# Fitting a nanobody to the helices of AbbA

A phenylalanine juts from a helix of AbbA, an antirepressor from Bacillales, offering a broad aromatic surface among acidic neighbors. Here we follow nanobody variants modelled against that site. All structures and binding outcomes are computed, and none comes from an experiment.

The target sequence: MKQVIQVTRKRDYKQERLAVLRMELDYELAVLFEAMENGDGAGMDRAKDKLFSIRRELLDLNGFTA

The starting nanobody: EVQLLESGGGEVQPGGSLRLSCAASGFTLGSHIMSWYRQAPGKQREWVSTILRSGRTFYAESVKGRFTISRDNAKNTLYLQMSSLRAEDTAVYYCATLADPYGFLDLDGGYDYWGQGTLVTVKP

This is the structural model for those sequences.
Amino acid sequence: MKQVIQVTRKRDYKQERLAVLRMELDYELAVLFEAMENGDGAGMDRAKDKLFSIRRELLDLNGFTA
Amino acid sequence: EVQLLESGGGEVQPGGSLRLSCAASGFTLGSHIMSWYRQAPGKQREWVSTILRSGRTFYAESVKGRFTISRDNAKNTLYLQMSSLRAEDTAVYYCATLADPYGFLDLDGGYDYWGQGTLVTVKP
């Protein structure tokens, strides 16, 4: 007898997105640190832009609604 | 309750060594980006070192080669091994749950937790 596989619920989207953003933060910080060590100014600027975007989305998901 | 508690500070002669500890409770330290910062009297707080979730480590140029960040997941504790200490290293040292080496990532509201600090004094 086969079981029906339950479809993933939409409420899990926020937790999944937070996990992805935390991994992206870790990655972009490593990119920034490597650019700093190599004196790569353009690489630093690109990493900073991405870190700003990641920060904005983290703030939106954590919500300063209260 | 999330807490970070630094210890291991004290007085030391130039060229000496100290190991700072940061005991974490209320969360799993190895699952977070962890950093050390320091603040000398009358100066802005400055970034010292970061260990990423992956275990990769990074250092401010002023401490590179002299300081080593590490962690012990079994003890849920972050460390800063300091050697070849100089008068310029005198400061209150803080551990924190997130790195921002440029000071532009202000993640107030849950991603930055700070300890109370431990004083390191390197004698002239």

Numbering runs sequentially along each chain, without an antibody numbering scheme. That phenylalanine is target F33, initially surrounded by binder W47, T50, F58 and P101. Each round makes substitutions in the incumbent, the best design so far.

## Round 1: T50S and F58R

In the binder's CDR2 loop, T50 rests on target F33, while F58 covers A30 and F33. The variant scores below the incumbent. It yields no reliable pose, but losing a methyl group and an aromatic ring plausibly strips packing from F33.

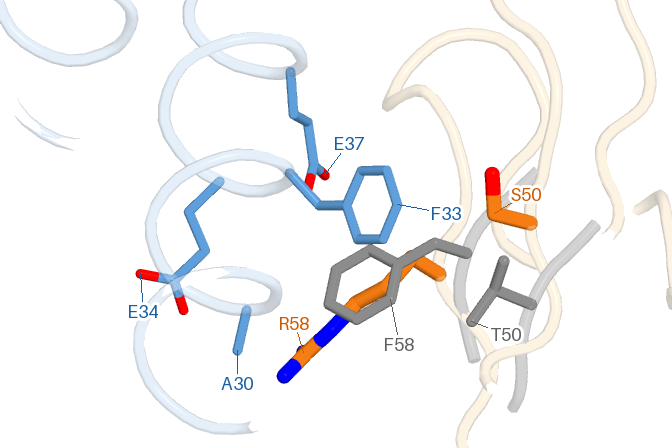
T50S and F58R near target A30, F33, E34 and E37, with old side chains gray, new ones orange and target residues blue. Each close-up shows one of several predicted models, with close polar atoms joined by dashes; some don't hold up in repeat predictions, and the text doesn't count them.

## Round 2: T50Q and D108S

Binder T50 touches target F33, whereas D108, in CDR3, has no steady partner. This pair is predicted to weaken binding. The geometry is uncertain, though glutamine may be too long and polar to sit beside the ring.

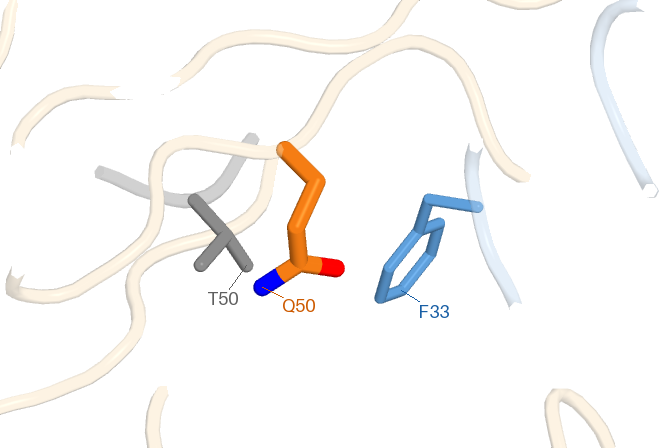
T50Q beside target F33.

## Round 3: S54I and Y102D

S54 in CDR2 grazes target D26, and Y102 in CDR3 lies against target M36. The score is essentially unchanged, so the incumbent stays. I54 finds no lasting contact, while binder D102 and R53 form salt bridges with target K48 and D26, respectively. These may merely offset the lost tyrosine packing.

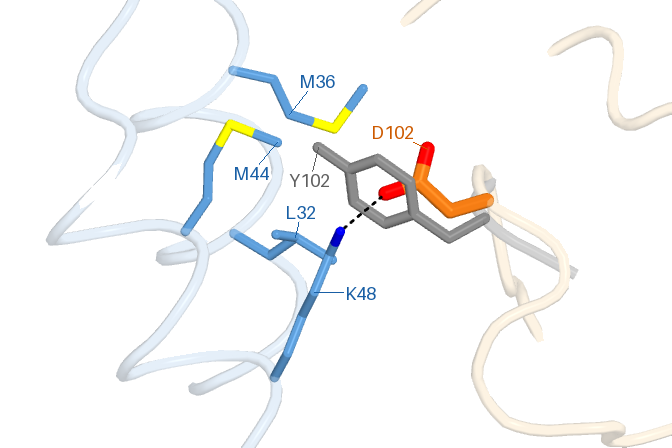
Y102D with target L32, M36, M44 and K48.

## Round 4: L52T and Y102N

Binder L52, in CDR2, spans target D26, L29 and A30, while Y102 meets M36. Replacing both is computed to be unfavorable. No dependable pose emerges, but smaller polar residues would probably cover these surfaces less well.

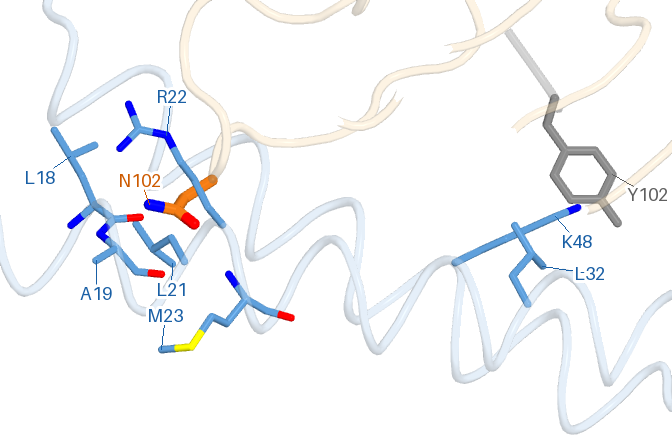
Y102N laid onto the incumbent's pose, with target residues including R22, L32 and K48.

## Round 5: L52V and F58V

Together, binder L52 and F58 cover target D26, L29, A30 and F33. The double valine scores below the incumbent. Its placement is unresolved, but since valine is still hydrophobic, reach or shape may matter here.

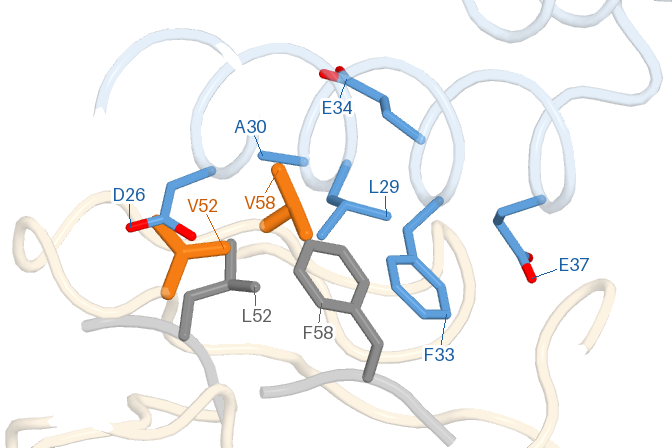
L52V and F58V along target D26, L29, A30 and F33.

## Round 6: F58L and Y102G

Two binder aromatics are replaced: F58, over target A30 and F33, and Y102, against M36. The prediction is weaker binding. With no trustworthy pose, lost ring packing and a floppier CDR3 both remain possible causes.

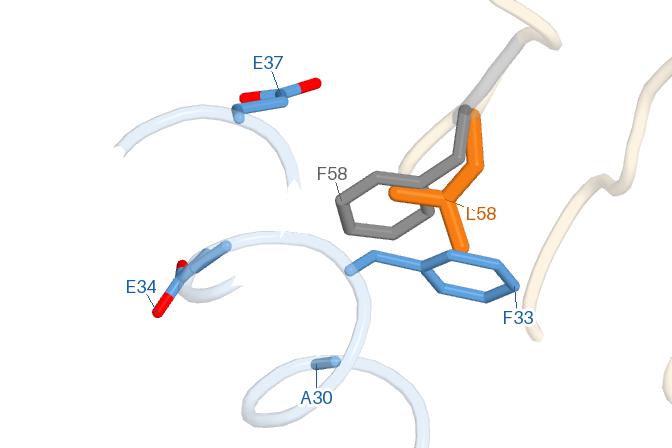
F58L laid onto the incumbent's pose near target A30, F33, E34 and E37.

## Round 7: G109I and Y111N

In CDR3, G109 has no stable contact and Y111 only brushes target L58. The variant scores about level with the incumbent and is set aside. Binder I109 now leans on target R55 while binder L107 lets go of it, which looks like an even trade.

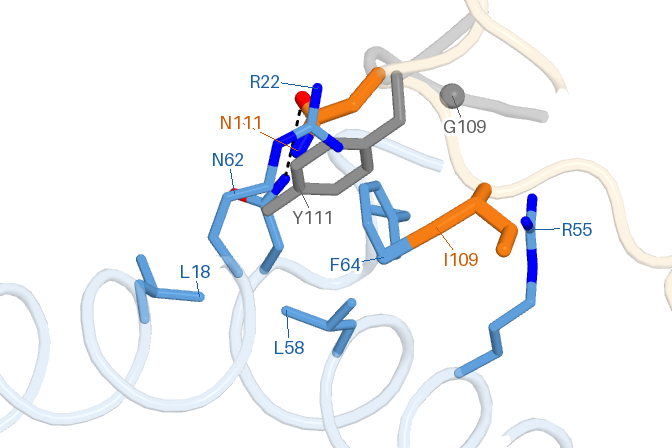
G109I and Y111N near target R22, R55, L58 and N62.

## Round 8: S31D and L107S

S31 in CDR1 lacks a consistent partner, and L107 in CDR3 rests against target R55. The pair is computed to be favorable, and both substitutions carry forward.

Neither new residue holds a steady contact, but the pose shifts. Binder L52 reaches target F33, F58 reaches E34, and R53 swaps its backbone hydrogen bond to D26 for a salt bridge. Binder I33 leaves target L25, and P101 leaves F33. The benefit may come from this reseating, with neither substitution separately accountable.

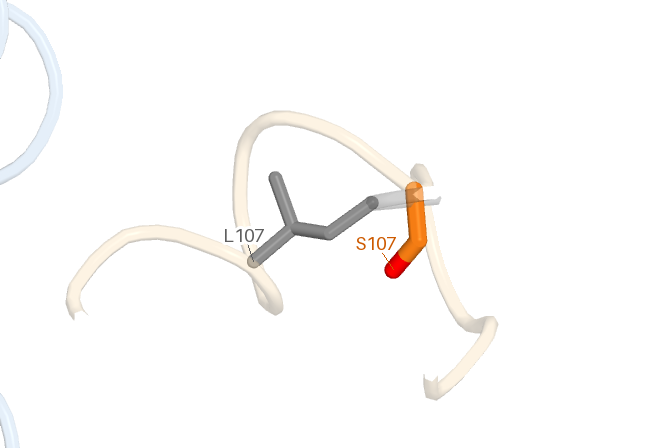
L107S, with the previous binder laid onto the new pose and no target residue close enough to draw.

## Round 9: T50L and T57N

Binder T50 still meets target F33, while T57 skims E37. This variant scores far below the new incumbent. Leucine could crowd the phenylalanine, although no reliable structure is available to confirm it.

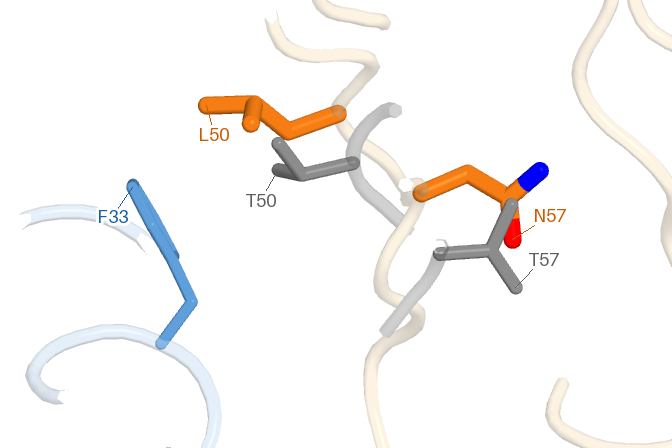
T50L and T57N with target F33.

## Round 10: F104H and L105D

In the shifted pose, binder F104 touches target F33, and L105 lies on L51 and F52. The substitutions are predicted to weaken binding greatly. The new arrangement is unclear, but burying polar or charged groups against these hydrophobic residues is likely costly.

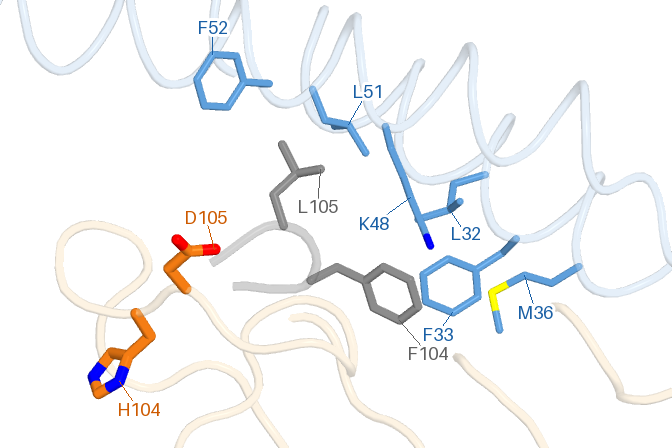
F104H and L105D laid onto the incumbent's pose near target F33, K48, L51 and F52.

## Round 11: T50V and Y102E

Binder T50 sits against target F33, and Y102 now contacts L25 and L58. The change is computed to be unfavorable, with no well-defined pose. Valine nearly matches threonine in shape, so the missing hydroxyl may matter, or glutamate may fit the tyrosine's place poorly.

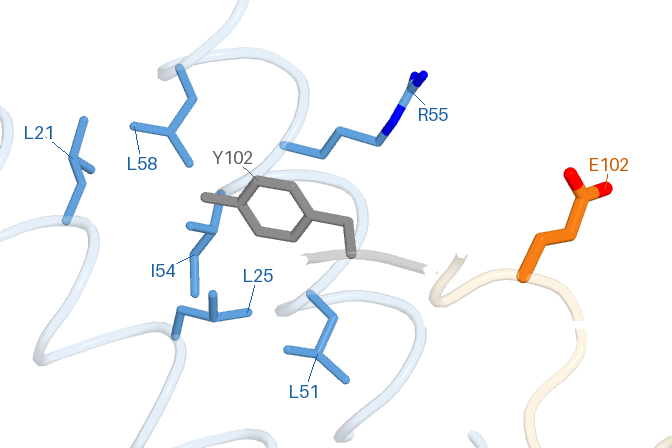
Y102E laid onto the incumbent's pose among target L25, L51, R55 and L58.

## Round 12: I33L and S54T

The binder's I33, in CDR1, touches target L29, while S54 has no regular partner. The variant scores above the incumbent and replaces it. L33 reaches both target L29 and F33, and T54 settles against D26. This added packing may outweigh the loss of salt bridges from binder R56 to target E34 and from binder D106 to target R55.

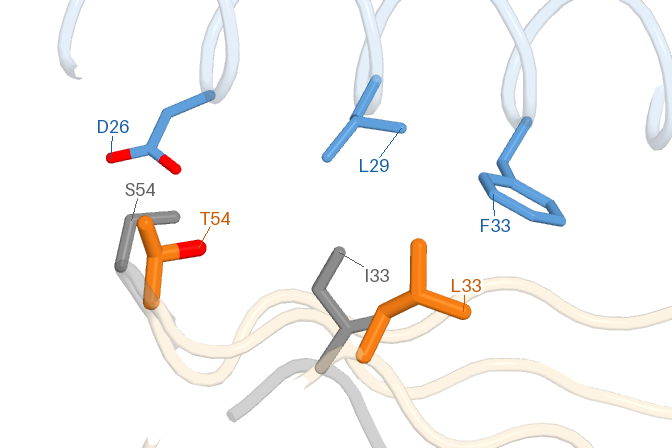
I33L and S54T with target D26, L29 and F33.

## Round 13: R56K and P101L

Binder R56 and P101 make only glancing contact with target A30 and L25, respectively. Predicted binding hardly moves, and neither substitution is kept. K56 remains peripheral, while L101 packs against target L25, L51 and R55. The contacts do not explain why that brings no gain.

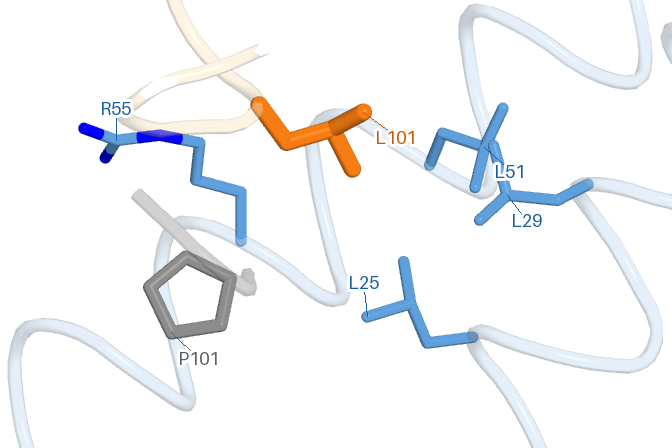
P101L near target L25, L29, L51 and R55, with the previous binder laid onto the new pose.

## Round 14: Y102D and L105P

Binder Y102 now hydrogen-bonds to target R22 and lies against R22, L25 and L58, while L105 just reaches K48. The pair is predicted to strengthen binding greatly and joins the incumbent.

D102 retains those packing partners, forms a salt bridge with R22 and adds a backbone hydrogen bond to target R55. P105 meets target F33, and binder D106 gains a backbone hydrogen bond to K48 and packing on F52. Aspartate plausibly suits the nearby arginines, while proline may steady the loop. Y102D also appears in the level result of round 3, so its value may depend on the pose or the accompanying substitution.

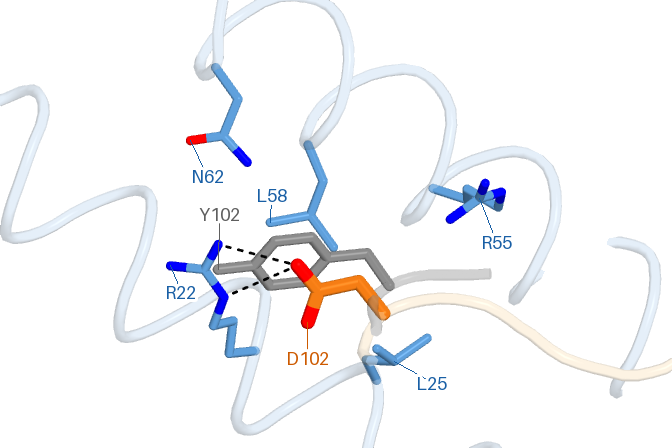
Y102D among target R22, L25, R55, L58 and N62.

## Round 15: T50I and F104P

Binder T50 contacts target F33, and F104 now covers L51, F52 and R55. The result is computed to be strongly unfavorable. I50 still touches F33, but binder L33 and L52 lose it, and P104 misses target F52. A bulkier residue at 50 may displace its neighbors, while proline lacks phenylalanine's reach.

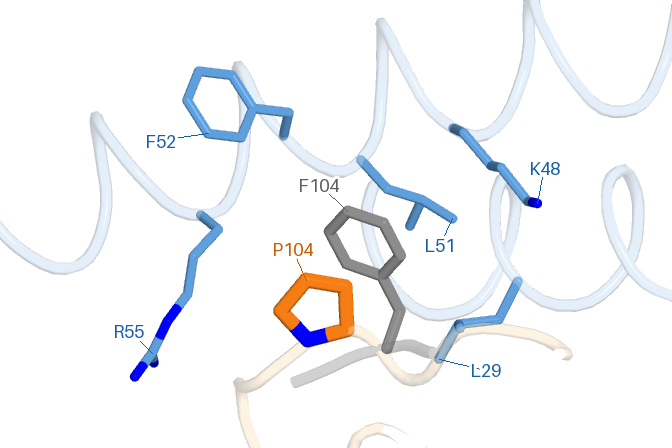
F104P with target L29, K48, L51, F52 and R55.

## Round 16: F58L and D102R

Binder F58 spans target A30, F33, E34 and E37. D102 pairs with target R22, touches L25 and L58, and makes a backbone hydrogen bond to R55. The variant scores below the incumbent. L58 on the binder keeps only A30 and F33, and R102 preserves the backbone bond but turns toward target L59 and F64. Narrower packing and the lost salt bridge probably outweigh new hydrogen bonds elsewhere.

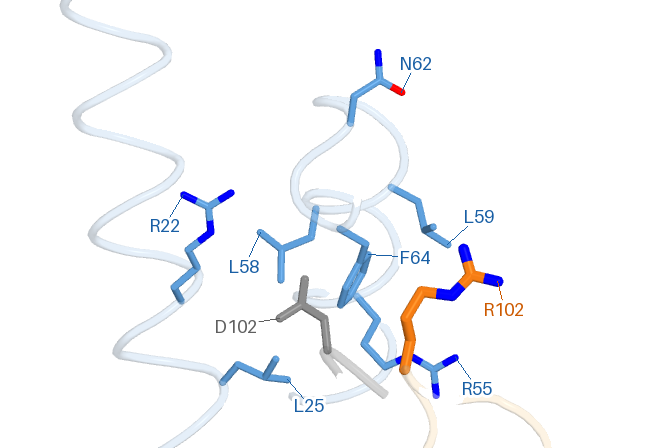
D102R near target R22, R55, L59 and F64.

## What AbbA wants from a binder

The best design is the round 14 variant, which scores far above the start and has a confidently predicted interface. It carries S31D, I33L, S54T, Y102D, L105P and L107S.

Its sequence: EVQLLESGGGEVQPGGSLRLSCAASGFTLGDHLMSWYRQAPGKQREWVSTILRTGRTFYAESVKGRFTISRDNAKNTLYLQMSSLRAEDTAVYYCATLADPDGFPDSDGGYDYWGQGTLVTVKP

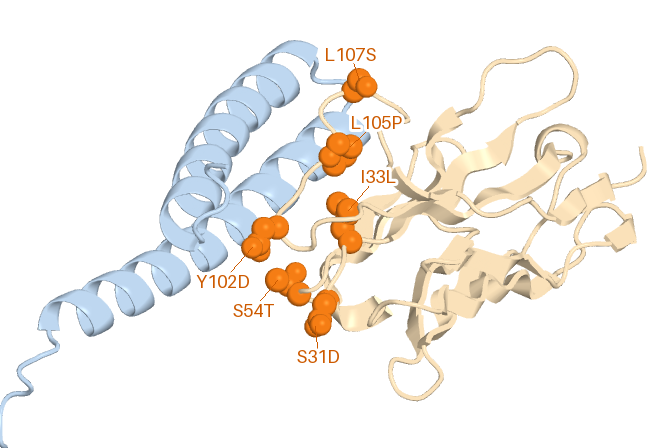
The final complex, with the target pale blue, the binder pale orange and side chains that differ from the start as orange spheres.

Because substitutions come in pairs, preferences at single positions are inferences. The predictions favor enclosing target F33 with binder L33, W47, T50, L52, F58 and P105. Fit appears to matter as much as hydrophobicity: every variant replacing the small threonine at 50, the leucine at 52 or the aromatic ring at 58 scores lower. A second ring, binder F104, covers target L51 and F52.

Around this core, the models favor complementary charges. Binder R53 and K64 meet target D26 and E37, while binder D100 and D102 meet target R55 and R22. They argue against extra bulk at binder position 50, smaller residues at 52 or 58, polar replacements for 104 and 105 together, and a positive charge at 102.